Scientist: The target is a bacterial ferrous iron transporter FeoA-like domain-containing protein, possibly just one domain of it: MPVRLYDLIDGEIATVQSFTGDMELQSRLVEMGILPGIRIRRIKTAPMNGPIELKVRDYHVSLRQVDARNILINQ

The starting design is a 70-residue minibinder: SEEDRPLPPPPEDLTAPQFAAAVKFFIKEFKKNGGKVSDKDIEKILAKLGYSKAQVKWLKRFLRQMFANQ

Where does it sit?

Colleague: Against a target helix bearing Met23, Glu24, Gln26, Ser27, Val30 and Glu31, the following loop with Gly33, Leu35 and Pro36, and nearby strand residues such as Phe19 and Gly37. Every structure and binding outcome here is computed, and none is measured.

Scientist: Each round mutates the baseline, the best binder so far. Suppose someone swaps in A16V, where alanine in helix 1 only grazes target Arg57. Is that an upgrade?

Colleague: Yes, a large predicted upgrade, and it becomes the baseline. Val16 rests against target Gly33. Glycine leaves its backbone exposed, and valine's extra methyl groups probably cover that surface.

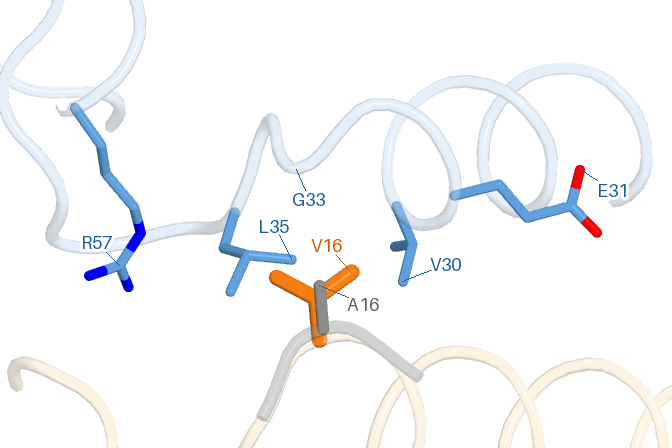
A16V, with the old side chain gray, the new one orange, and target Val30, Glu31, Gly33, Leu35 and Arg57 blue. Only one of the repeated predictions is pictured each time, with dashes for its possible hydrogen bonds; the discussion ignores those that don't recur across predictions.

Scientist: Binder Lys31 lies against target Met23 and forms a salt bridge with target Glu24. Is K31I a gain or a loss?

Colleague: A predicted loss, so Lys31 stays. Isoleucine cannot pair with the glutamate and hardly reaches the methionine. Lysine seems useful for both its charge and its long hydrocarbon stem.

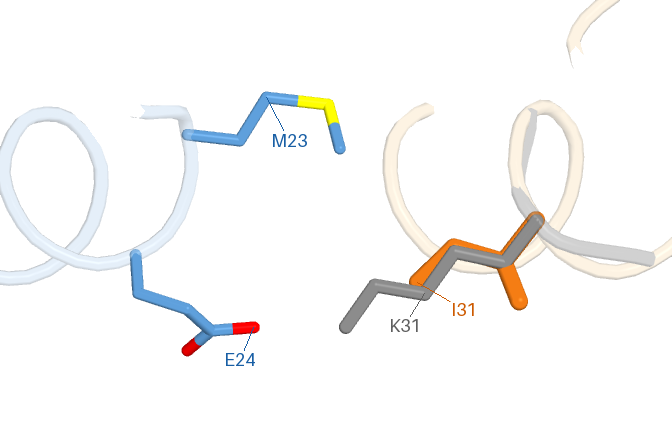
K31I beside target Met23 and Glu24.

Scientist: Binder Pro10, in a loop, brushes target Pro36 and Gly37, while Ala20 in helix 1 meets target Glu31. Should P10L/A20L count as gaining binding?

Colleague: No, it is predicted to lose a great deal. Leu10 skims target Leu35 and Pro36, and Leu20 contacts target Val30 and Glu31. However, binder Val16 loses its packing with target Gly33, as does binder Lys24 with target Glu31. Added bulk may displace helix 1, though neither mutation is isolated.

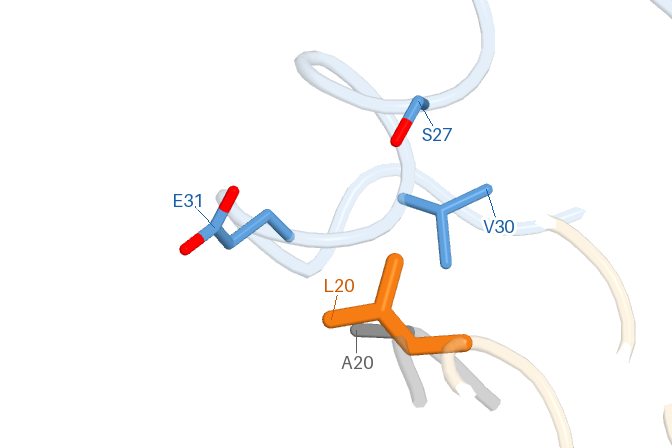
A20L beside target Ser27, Val30 and Glu31.

Scientist: Binder Val23 touches target Ser27, and Phe62 in helix 3 lies against target Phe19 and Pro36. V23Y/F62D: good idea or bad for binding?

Colleague: Bad; predicted binding drops sharply. The binder cannot be placed reliably, so its new contacts are unknown. Burying aspartate against nonpolar residues could be costly, and tyrosine could crowd the target helix.

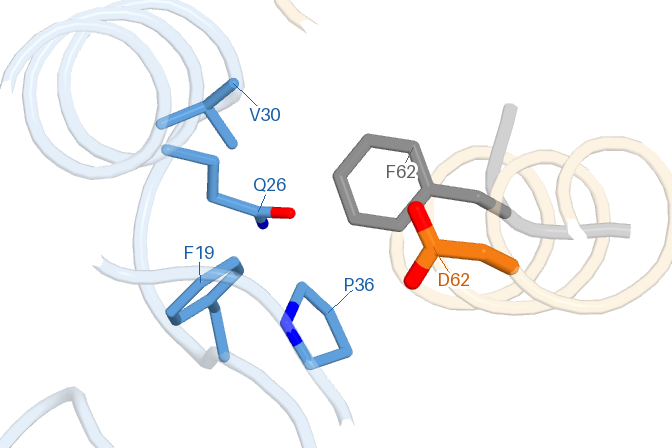
F62D beside target Phe19, Gln26, Val30 and Pro36.

Scientist: How would you categorise P10T/A20N? It replaces the same proline near target Pro36 and Gly37, and the alanine against target Glu31.

Colleague: Strongly affinity-reducing, by prediction. No dependable arrangement emerges. The loop may miss proline's stiffness, or asparagine may fit poorly in alanine's space.

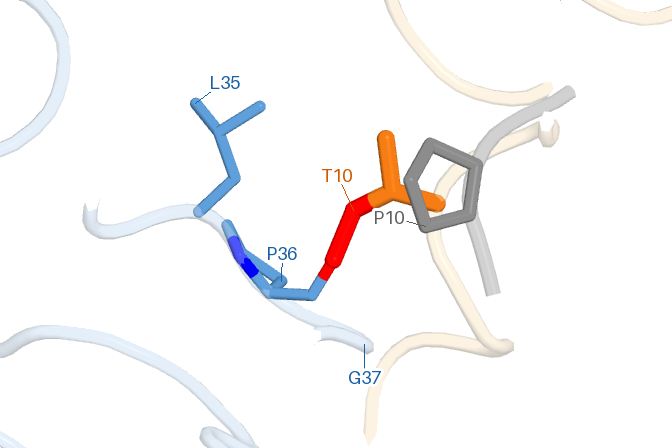
P10T beside target Leu35, Pro36 and Gly37.

Scientist: The binder's own Phe19 covers target Val30 and Leu35, while its Phe62 meets target Phe19 and Pro36. Would F19L/F62W be an upgrade?

Colleague: No, a predicted downgrade. Leu19 keeps only target Leu35, while Trp62 spreads over target Phe19, Val30, Leu35 and Pro36. The same patch is still covered, so the contacts don't readily explain the loss.

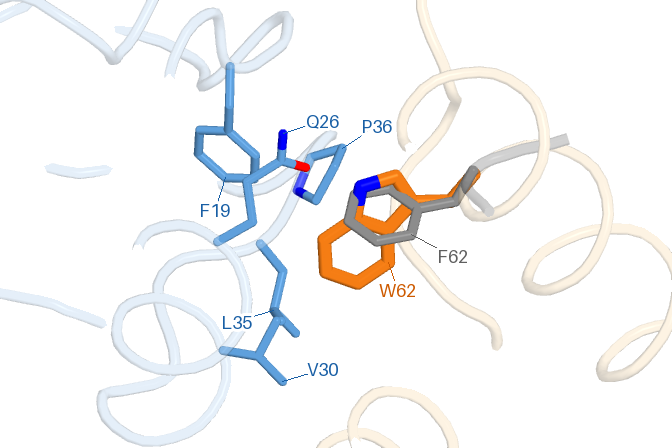
F62W beside target Phe19, Gln26, Val30, Leu35 and Pro36.

Scientist: And P10L/F62W, changing that Phe62 along with the proline bordering target Pro36 and Gly37: gain or loss, in your view?

Colleague: A heavy loss in the predictions, with no trustworthy binding position. Both mutations also appear in earlier losing pairs, but never alone, so either could be responsible.

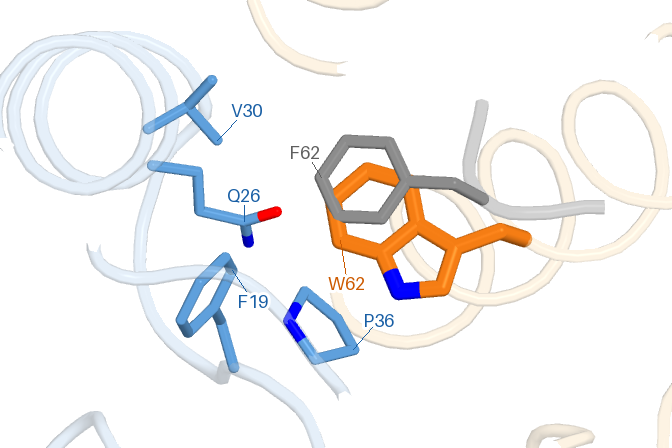
F62W beside target Phe19, Gln26, Val30 and Pro36.

Scientist: Binder Pro9 lightly touches target Gly37, and binder Lys31 engages target Met23 and Glu24. Is P9T/K31M a gain-of-binding variant?

Colleague: No, it loses modelled binding. Thr9 makes no consistent contact, and Met31 merely brushes target Met23. As with isoleucine, the salt bridge disappears, a plausible cause, though the loop mutation may contribute.

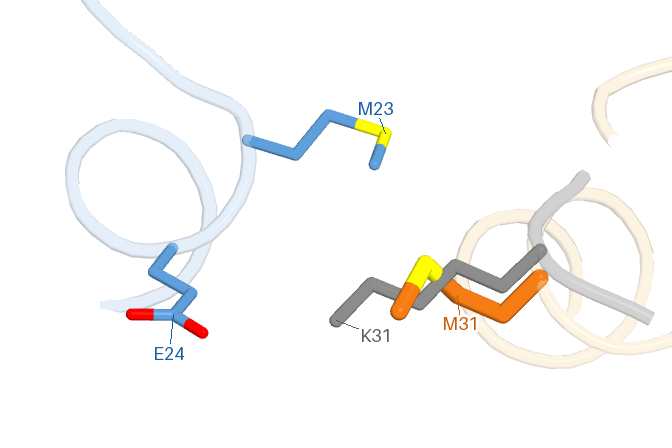
K31M beside target Met23 and Glu24.

Scientist: In binder helix 3, Met66 contacts target Met23 and Gln26, and neighbouring Phe67 also meets that Met23. Is M66I/F67Y a good idea?

Colleague: No, expected binding falls steeply. The placement is too uncertain to read contacts from. A branched side chain and an added hydroxyl might together disturb the nonpolar enclosure around target Met23.

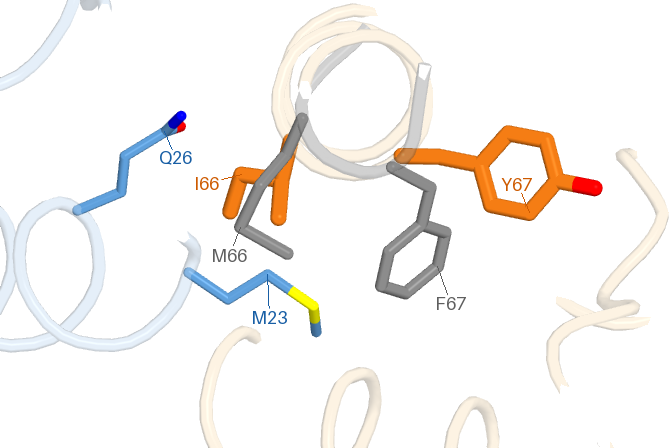
M66I/F67Y beside target Met23 and Gln26.

Scientist: Categorise A20Y, which changes only the alanine facing target Glu31: enhancing, reducing or neutral?

Colleague: It greatly reduces predicted affinity. Tyr20 contacts target Val30 and Glu31 and even hydrogen-bonds to the latter, but binder Lys24 loses its packing and salt bridge with that glutamate. Together with the leucine and asparagine variants, this suggests position 20 needs to stay small. A new hydrogen bond need not repay what it displaces.

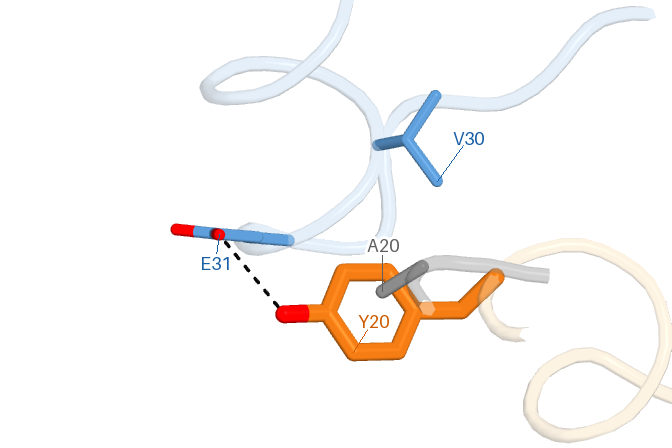
A20Y beside target Val30 and Glu31.

Scientist: Suppose we take F62H/Q70W. Binder Phe62 sits on target Phe19 and Pro36, and the terminal Gln70 touches target Met23 and hydrogen-bonds to its backbone. An upgrade?

Colleague: No, a major computed downgrade, without a reliable complex. Histidine may be too polar for that patch, or tryptophan too bulky at the terminus.

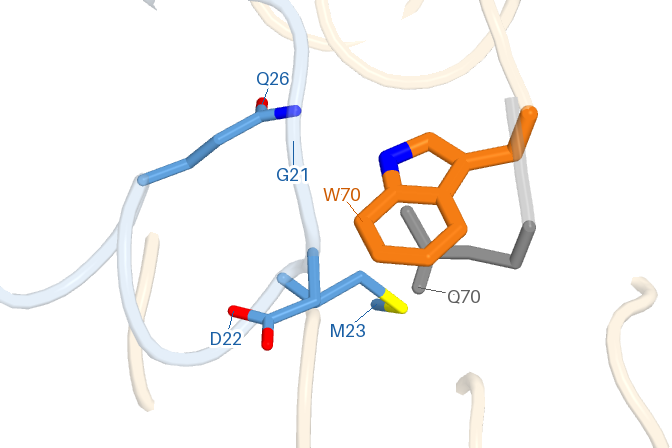
Q70W beside target Gly21, Asp22, Met23 and Gln26.

Scientist: Is M66Y, replacing the methionine against target Met23 and Gln26, a gain or a loss?

Colleague: A large predicted loss. Where the binder settles is unclear, but a rigid aromatic ring probably cannot follow the space that flexible methionine fills.

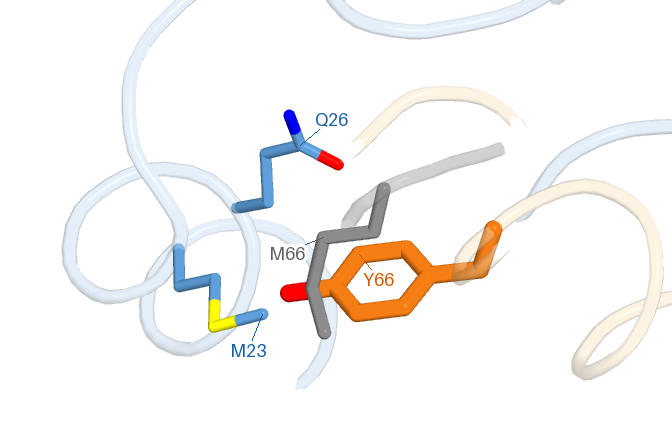
M66Y beside target Met23 and Gln26.

Scientist: Does M66I alone, at that same contact with target Met23 and Gln26, gain binding?

Colleague: No, computed binding is far weaker, even without F67Y. Ile66 keeps target Met23 but loses Gln26, and binder Val23 comes away from target Ser27. Being hydrophobic is apparently insufficient here; methionine's slender, unbranched reach seems to matter.

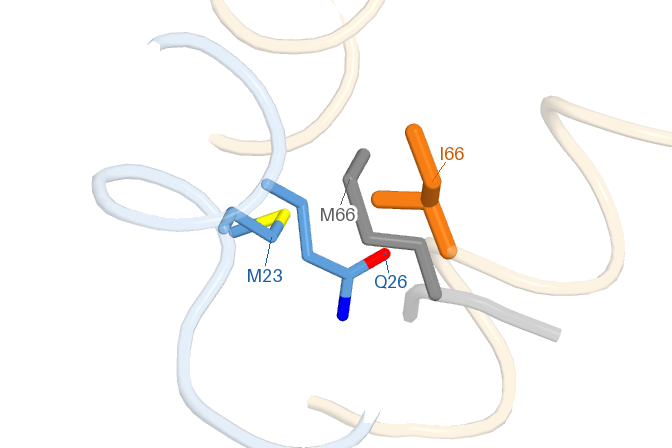
M66I beside target Met23 and Gln26.

Scientist: Binder Phe30 leans on target Met23 from helix 1. F30Y: good idea or bad?

Colleague: Neither, really. Predicted binding holds about steady, and the baseline still carries only A16V. Tyr30 keeps the contact, suggesting that the ring does the work and the hydroxyl is tolerated.

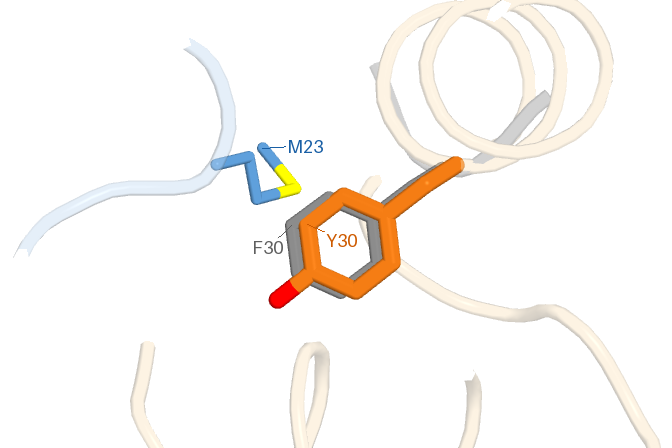
F30Y beside target Met23.

Scientist: Binder Leu7, in a loop, rests on target Pro36, and Asn69 in helix 3 just reaches target Phe19. Which category fits L7M/N69Q?

Colleague: Affinity-enhancing, by prediction, and both mutations join the baseline. Met7 keeps the Pro36 contact, while Gln69 hydrogen-bonds to target Gln26 and the backbone of target Phe19. Glutamine's extra methylene may position its amide better, although Met7 could share the credit.

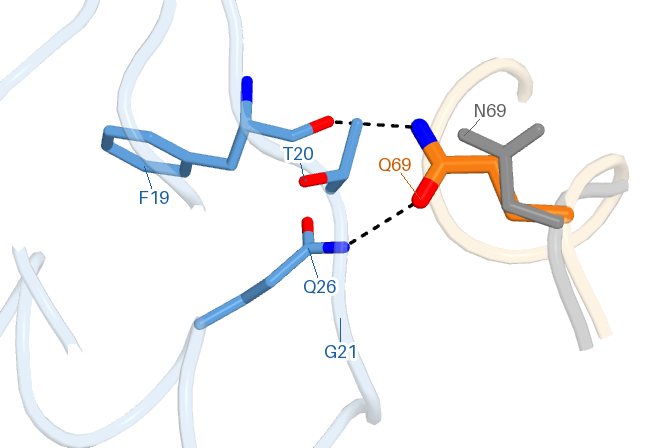
N69Q beside target Phe19, Thr20, Gly21 and Gln26.

Scientist: In this baseline, binder Pro9 nestles against target Gly37, and binder Gln70 against target Met23. Would P9Q/Q70Y be an upgrade?

Colleague: No, a large predicted downgrade. Gln9 only skims the glycine. Tyr70 contacts target Asp22 and Met23, hydrogen-bonding to target Gln26 and the backbones of Gly21 and Met23. Binder Pro10 gains target Gly37, but binder Val23 trades target Ser27 for Val30, and binder Met66 loses target Met23. That rearrangement, or losing proline's rigidity, may outweigh the new bonds.

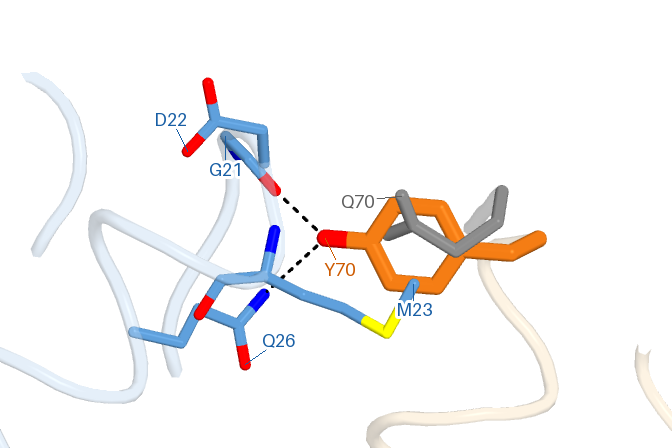
Q70Y beside target Gly21, Asp22, Met23 and Gln26.

Scientist: Binder Asp4, in a loop, has no lasting target contact, and binder Phe19 covers target Val30 and Leu35. Is D4N/F19A a gain or a loss?

Colleague: A predicted gain, and both enter the baseline. Asn4 likewise finds no regular partner, and Ala19 only grazes those two residues. Meanwhile, binder Val23 picks up target Val30, and binder Trp58 picks up target Leu35. Removing the ring may let these neighbours settle closer, though removing aspartate's charge could also help.

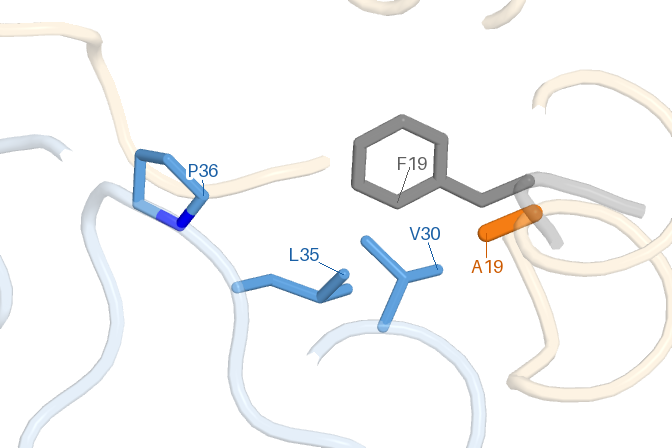
F19A beside target Val30, Leu35 and Pro36.

Scientist: Which design comes out best overall?

Colleague: The one carrying D4N/L7M/A16V/F19A/N69Q. It is predicted to bind far better than the start, with a confidently modelled interface: SEENRPMPPPPEDLTVPQAAAAVKFFIKEFKKNGGKVSDKDIEKILAKLGYSKAQVKWLKRFLRQMFAQQ

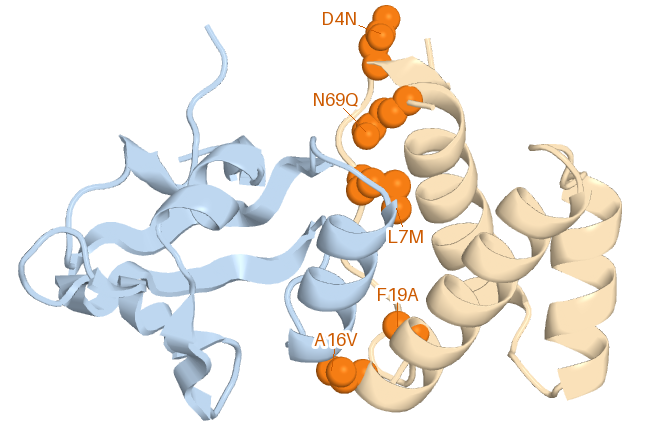
The final complex, with the target pale blue, the binder pale orange, and side chains that differ from the start as orange spheres.

Scientist: So what does this target want from a binder?

Colleague: The predictions favor nonpolar cover over two areas. Binder Ile27, Phe30, Met66 and Phe67 surround target Met23, with flexible methionine preferred at 66 and either phenylalanine or tyrosine acceptable at 30. Binder Met7, Pro10, Trp58 and Phe62 cover the region around target Leu35 and Pro36.

Along binder helix 1, they favor compact side chains: valine at 16 against target Gly33, valine at 23, alanine at 20 and, at least alongside Asn4, alanine at 19. Polar contacts complete the interface, with binder Lys24 and Lys31 pairing with target Glu31 and Glu24, and binder Gln69 supplying hydrogen bonds.

They disfavor bulk at binder position 20, uncharged replacements at 31, and branching or a ring at 66. Mutations at 9, 10, 23, 62, 67 and 70 lose only in pairs, so those warnings are less certain. Above all, they argue against adding contacts at the expense of existing packing and salt bridges.